# A nanobody against a lysozyme inhibitor LprI-like domain

A loop tyrosine marks this site on the lysozyme inhibitor LprI-like N-terminal domain-containing protein. Beside it, helices present hydrophobic side chains among acidic and basic ones. All structures and outcomes described here are computed predictions, untested by experiment.

Target: MRLAISVMLSLTAFWSNSVLAQGYSDEYNKCLNTSYGEIGTIKKCVEKELKNQEKLLNKAYKGYINKNVVNQSSIEQQHKLWLNRVDQKCYLKVTSAYMAVKQFKCVLEMTIERTYYYQTK

Starting nanobody: EVQLVESGGGVVQPGRSLRLSCAASGFISILDILSWVRQAPGKGLEWIGDIRASGNTNYNPSLKSLVTISRDDSTNTLYLQMNSLRAEDTAIYYCAKSPWSRPGEFDLWGKGTLVTVSS

The two are predicted to dock like this:
């Protein structure tokens, strides 16, 4: 009983750490590290990284279509459905810089995940 | 550099339909809202509606039954379909861009296209 609990805690720590380390640029991490917690600066960091990651997504998406030309119409339809899921999950009324950062991070995380999907299928 | 260029304006008869286009050059983000705005002679700006990357739209309630906004991401083009045009629809029609975080705070405008509804 005690050994099973220890193993479960070790596995959860490992998974969390691995997920958080992937996908973000060095420029983003440096931007956050020099923000010193100031929300306006953090917002700019997230905005810049999101633009970077959207470009990577577009490249991965086009590459995926090019490898699957017969299925292009279906892939385009699924991409539009994914955009709607981003909208449903992330689009909310923003009344502060803190809420804007949360919204941008929501889109950023989904974009990174979708890029990985296109790159590995 | 992003640019917005409207086209499709001209002289049309009352009761007819017209479709305007806005070609976007450069990068448009998922977080960008694309809008149509018009200005009648001697009047202020009137917001027509907007569209997000998902295709979700919002409309000025007074125009909702008369207009449809759509976008084609493969050509990076925004459309405004207007039906049952009236003389009061005579205006310069603009496309504009704002961020999700600041809806209606346009950071980029097109030059506009003139629509004249006349007999």
């Amino acid at each position: 009983m005690r050994l099973a609990i220890s193993v479960m805690l070790s596995l959860t720590a490992f998974w969390s750490n691995s997920v958080l380390a992937q996908g973000y640029s060095d420029e983003y991490n440096k931007c956050l590290n020099t923000s010193y917690g100031e929300i306006g600066t953090i917002k700019k960091c997230v905005e810049k990284e999101l633009k970077n990651q959207e470009k990577l997504l577009n490249k991965a998406y086009k590459g995926y279509i090019n490898k699957n030309v017969v299925n292009q119409s279906s892939i385009e339809q699924q991409h539009k459905l994914w955009l709607n899921r981003v909208d449903q999950k992330c689009y909310l009324k923003v009344t502060s810089a803190y809420m804007a950062v949360k919204q941008f991070k929501c889109v950023l995380e989904m974009t990174i995940e979708r890029t990985y999907y296109y790159q590995t299928k | 550099e992003v640019q917005l260029v409207e086209s499709g304006g001209g002289v049309v008869q009352p009761g007819r339909s017209l479709r305007l286009s806005c070609a976007a050059s450069g990068f448009i983000s998922i977080l960008d809202i694309l809008s149509w705005v018009r200005q009648a002679p001697g009047k202020g700006l009137e917001w027509i509606g907007d569209i997000r990357a998902s295709g979700n739209t919002n409309y000025n309630p007074s125009l909702k039954s008369l207009v449809t906004i759509s976008r084609d991401d493969s050509t990076n083009t925004l459309y405004l379909q207007m039906n049952s045009l009236r003389a009061e629809d005579t205006a310069i029609y603009y496309c504009a861009k704002s961020p999700w975080s600041r809806p209606g705070e346009f950071d980029l405008w097109g030059k506009g296209t003139l629509v004249t509804v006349s007999s």

Residues are numbered sequentially along each chain, without an antibody scheme. Initially, the binder's CDR1 meets target E54 and nearby hydrophobic residues, CDR2 faces target D87, and CDR3 lies against target Y91 and F104. Each mutant is built from and compared with the working design, the best so far.

## 1. R52Y

R52Y, in CDR2, is predicted to destabilize the complex. The arginine forms a salt bridge with target D87 and rests against target Y91, whereas tyrosine only grazes both. It apparently gives up the charge pair without offering useful packing in return.

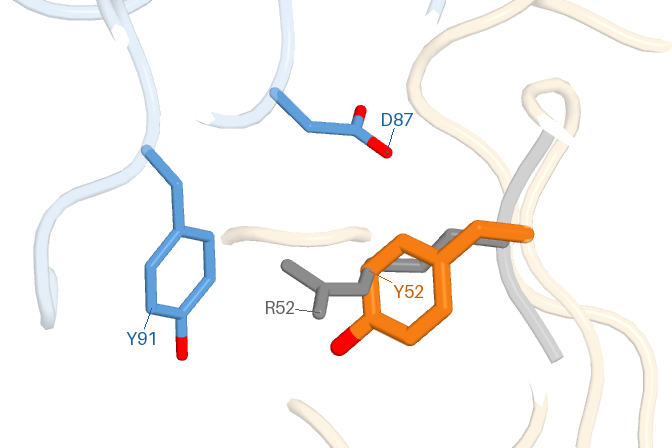
R52Y beside target D87 and Y91, with the old side chain gray, the new one orange and target residues blue. Only one of the repeated predictions is pictured each time, with dashes for its possible hydrogen bonds; the discussion ignores those that don't recur across predictions.

## 2. S54L

A large destabilization is predicted for S54L, also in CDR2. The serine sits against target D87, and the leucine mutant has no reliably modelled binding mode. There may be too little room beside this helix for a larger side chain.

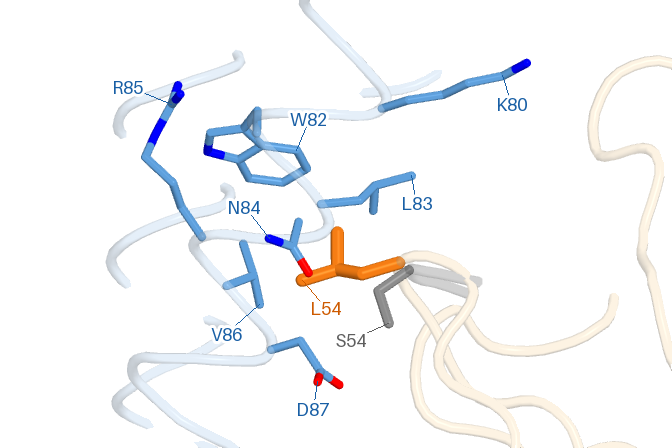
S54L superimposed on the earlier pose, near target L83, N84 and D87.

## 3. S29N + S54L

S29N + S54L is predicted to destabilize the complex greatly. Binder S29, in CDR1, normally hydrogen-bonds to target E54, but this mutant cannot be placed with confidence. Since S54L alone is already very damaging, the result says little about asparagine.

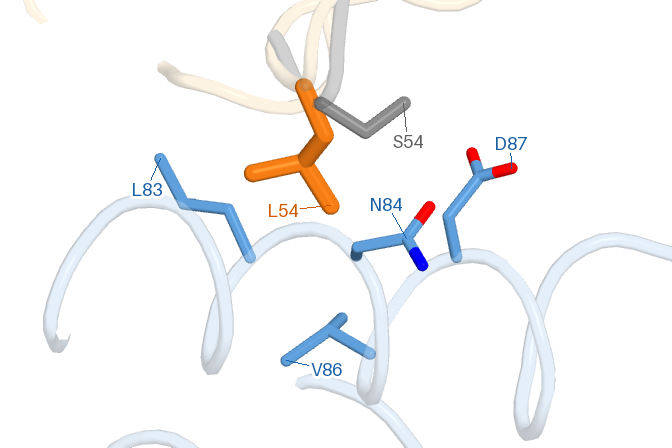
S54L overlaid on the earlier pose, with target L83, N84, V86 and D87.

## 4. R52Q + W100R

The predicted effect of R52Q + W100R is strongly destabilizing. Glutamine removes the charge that pairs with target D87, while arginine replaces the CDR3 ring lying against target C90, Y91, Q103 and V107. Either loss could matter, and the new contacts remain uncertain.

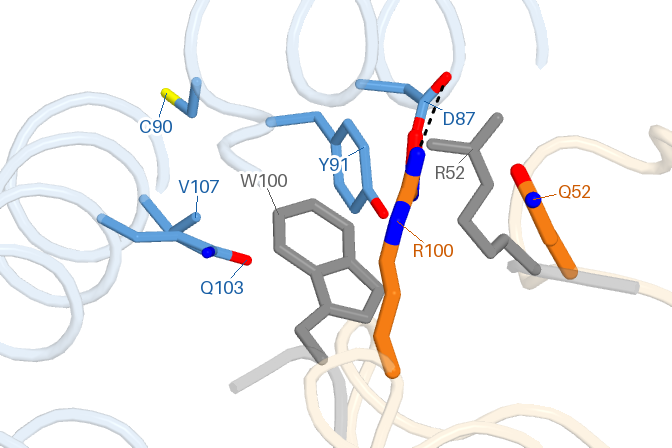
R52Q and W100R with target D87, C90, Y91, Q103 and V107.

## 5. I30R + S54W

Together, I30R + S54W are predicted to destabilize the complex severely, leaving no dependable pose. Binder I30 nestles against target E54, W82 and L83, and its backbone hydrogen-bonds to that glutamate. A charge in this partly hydrophobic patch and added bulk at binder position 54 are both plausible causes.

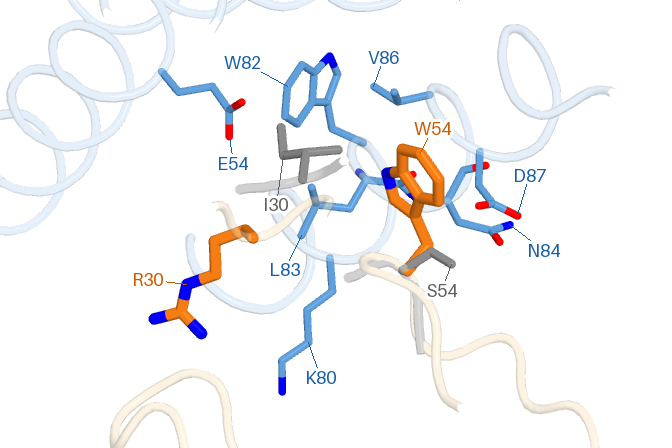
I30R and S54W laid onto the earlier pose, near target E54, W82, L83 and D87.

## 6. R52L + A53Q

R52L + A53Q is predicted to stabilize the complex, and both CDR2 substitutions enter the working design. Leucine keeps contact with target Y91 but loses the bridge to D87. Glutamine only brushes target K80 and L83, while binder S54 shifts from target D87 to L83 and N84. This resettling may help, but the contacts do not clearly explain the gain, and neither substitution can be credited alone.

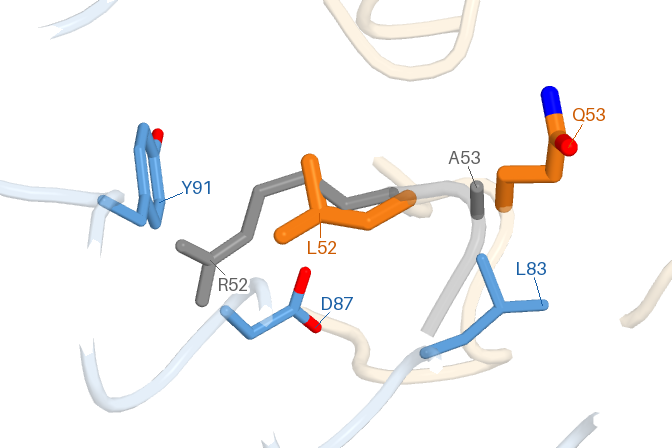
R52L and A53Q beside target L83, D87 and Y91.

## 7. L52V

L52V brings a large predicted destabilization. Leucine reaches target Y91, whereas the shorter valine merely skims D87. Binder W100 and S101 also lose contact with target V107 and F104, respectively. Despite some new contacts elsewhere, reaching the tyrosine seems important for seating the binder, and L52 stays.

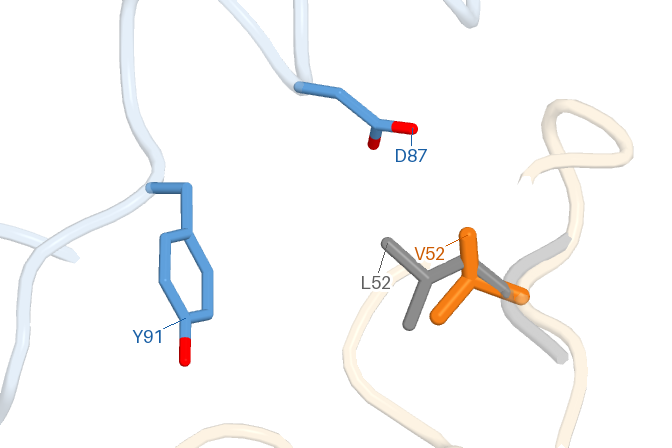
L52V with target D87 and Y91.

## 8. P99D

With P99D, in CDR3, the complex is predicted to become more stable, and the substitution is carried forward. Proline has no persistent target contact, and aspartate lands near the like-charged target E47, hardly an advantage. The benefit may be indirect, through a freer backbone: binder S101 gains a hydrogen bond to target K43 and trades contact with target V94 for A100, while binder W100 reaches target V86.

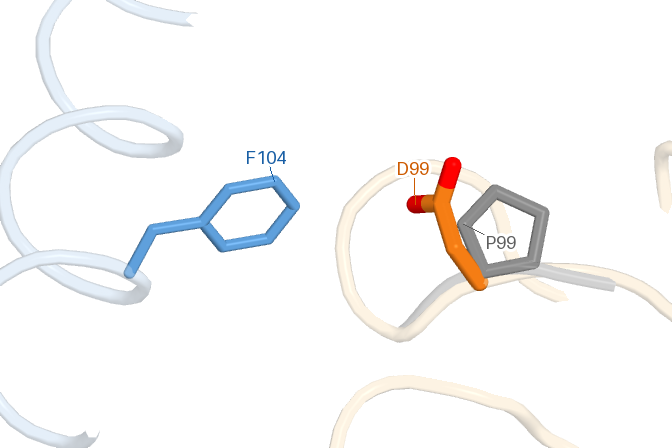
P99D near target F104.

## 9. W100T

W100T is predicted to destabilize the complex sharply. Threonine still touches target Y91 and hydrogen-bonds to Q103, but abandons V86, C90 and V107. The bond from binder S101 to target K43 also disappears. A small polar group apparently cannot replace the indole's broad surface.

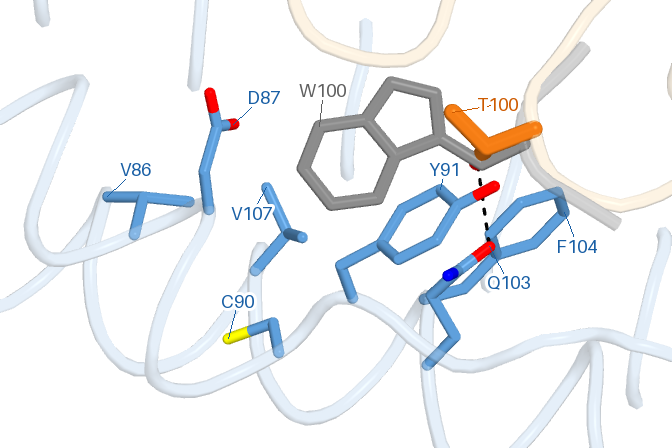
W100T among target V86, C90, Y91, Q103 and V107.

## 10. S29D + R102Y

For S29D + R102Y, the prediction is a large destabilization, with no trustworthy placement. Aspartate would put a negative charge where serine hydrogen-bonds to target E54, a likely repulsion. Tyrosine removes a CDR3 positive charge near target K43, which looks helpful in principle, but its own effect cannot be separated.

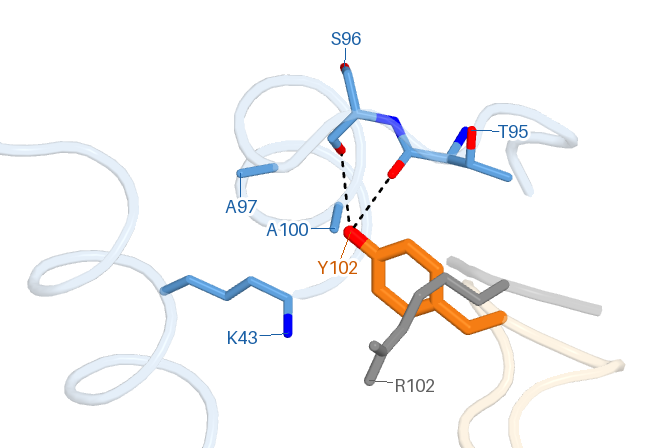
R102Y near target K43, T95, S96, A97 and A100.

## 11. L31V

L31V, in CDR1, leaves predicted stability essentially unchanged. Valine covers target L50, F104 and V107 as leucine does, suggesting that either aliphatic side chain suits this patch. The working design keeps L31.

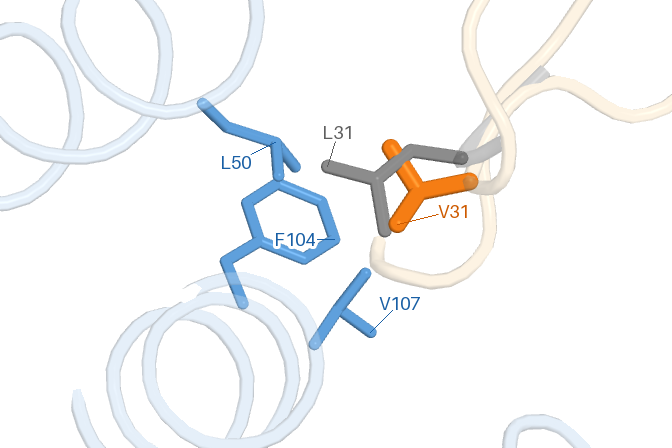
L31V against target L50, F104 and V107.

## 12. F27Q

Destabilization is predicted for F27Q. The CDR1 phenylalanine lies across target K51, E54 and K55, whereas glutamine makes only glancing contact with N58. These charged residues have hydrocarbon stems, which probably offer an aromatic ring a useful surface. Binder L52 also loses touch with target Y91.

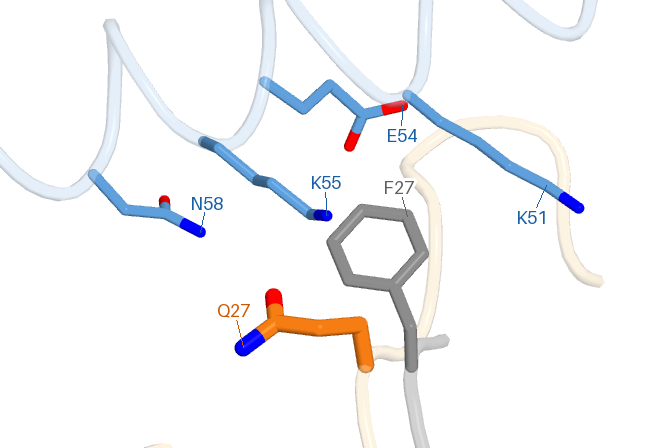
F27Q beside target K51, E54, K55 and N58.

## 13. I30Y + W100V

I30Y + W100V is predicted to destabilize the complex greatly, and its binding mode is unresolved. Tyrosine may crowd the space isoleucine occupies by target W82, L83 and V107, while valine probably covers too little of the tryptophan's footprint. Their shares of the loss are unknown.

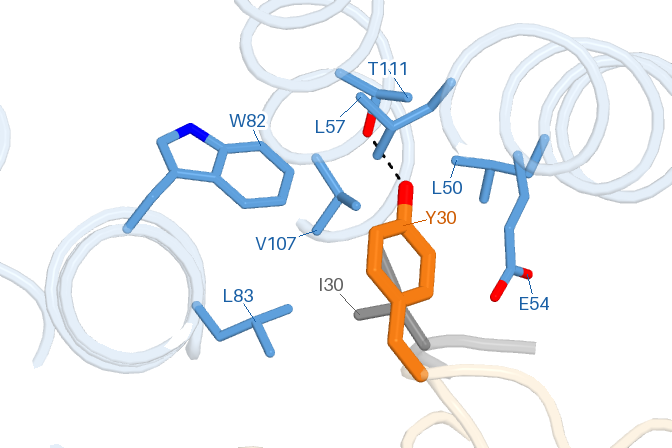
I30Y among target E54, W82, L83 and V107.

## 14. S29V + Q53L

The pair S29V + Q53L is predicted to destabilize the complex. Valine touches target E54 but cannot replace serine's hydrogen bond. Leucine preserves a backbone hydrogen bond that binder Q53 now makes to target K80, and adds packing against L83. The missing hydroxyl is a plausible cause, though it is not isolated, and binder F27 also slips off target K51.

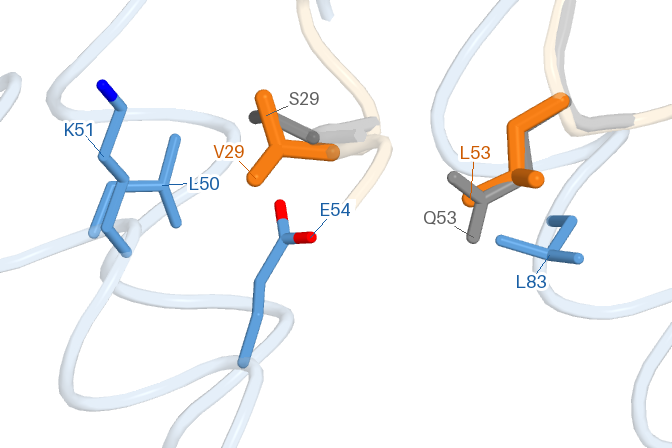
S29V and Q53L with target L50, K51, E54 and L83.

## 15. W100L

W100L causes a severe predicted destabilization, and no convincing pose emerges. Tryptophan spans target V86, C90, Y91, Q103 and V107. Taken with the threonine mutant, this suggests that the site needs a large, flat side chain and that hydrophobicity alone is insufficient.

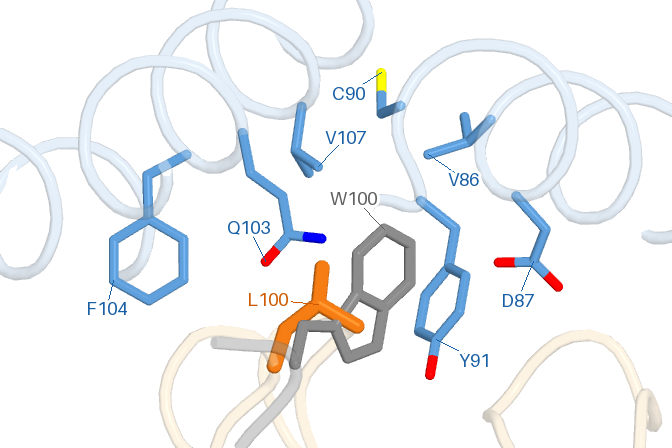
W100L among target V86, C90, Y91, Q103 and V107.

## 16. L31V + L52R

L31V + L52R is predicted to stabilize the complex and becomes the working design. Valine retains contact with target L50, F104 and V107. Arginine restores the salt bridge to target D87 while still meeting Y91, although a bridge between binder D73 and target K80 is lost. Because L31V alone is neutral, arginine probably supplies the gain. That suggests mutant 6 owes its advantage to A53Q, which is never tested alone.

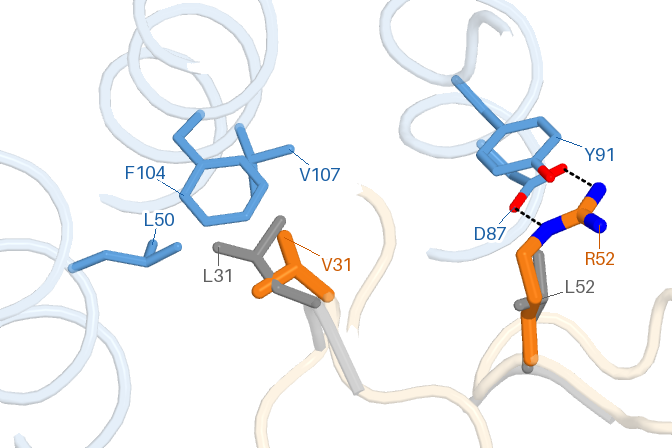
L31V and L52R with target L50, D87, Y91, F104 and V107.

## 17. V31F

V31F is predicted to destabilize the complex strongly, and the mutant cannot be positioned reliably. Valine and leucine both fit against target L50, F104 and V107, so the rigid ring is probably too bulky. V31 stays.

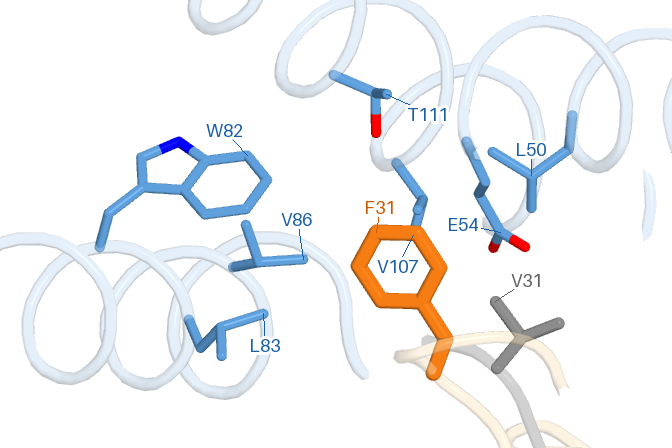
V31F near target L50, W82, V86 and V107.

## The final design and what the target wants

Mutant 16 is the best overall. It differs from the start by L31V + A53Q + P99D and is predicted to form a far more stable complex, with a confidently modelled interface.

Final nanobody: EVQLVESGGGVVQPGRSLRLSCAASGFISIVDILSWVRQAPGKGLEWIGDIRQSGNTNYNPSLKSLVTISRDDSTNTLYLQMNSLRAEDTAIYYCAKSDWSRPGEFDLWGKGTLVTVSS

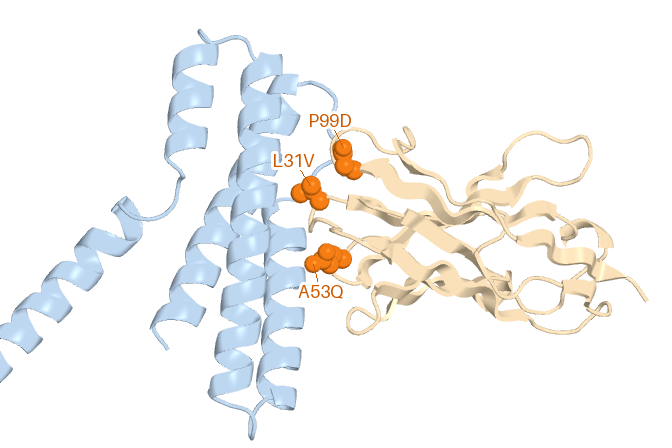
The final complex, with the target pale blue, the binder pale orange and the L31V, A53Q and P99D side chains as orange spheres.

In CDR1, the predictions favor an aromatic ring at 27, serine at 29 to hydrogen-bond with target E54, and moderate aliphatic side chains at 30 and 31 for the hydrophobic helical surface. In CDR2, they favor arginine at 52, which engages both target D87 and Y91, followed by glutamine at 53 and a small residue at 54. Binder N56 also hydrogen-bonds to target D87, but is never varied. In CDR3, they favor tryptophan at 100, flanked by aspartate at 99 and a serine at 101 that bonds to target K43.

The predictions disfavor bulk at binder positions 31 and 54, a smaller side chain at 100, and residues at 52 that fail to engage target Y91. Enlarging position 30 or replacing the serine at 29 also looks unfavorable, though that evidence comes only from paired substitutions.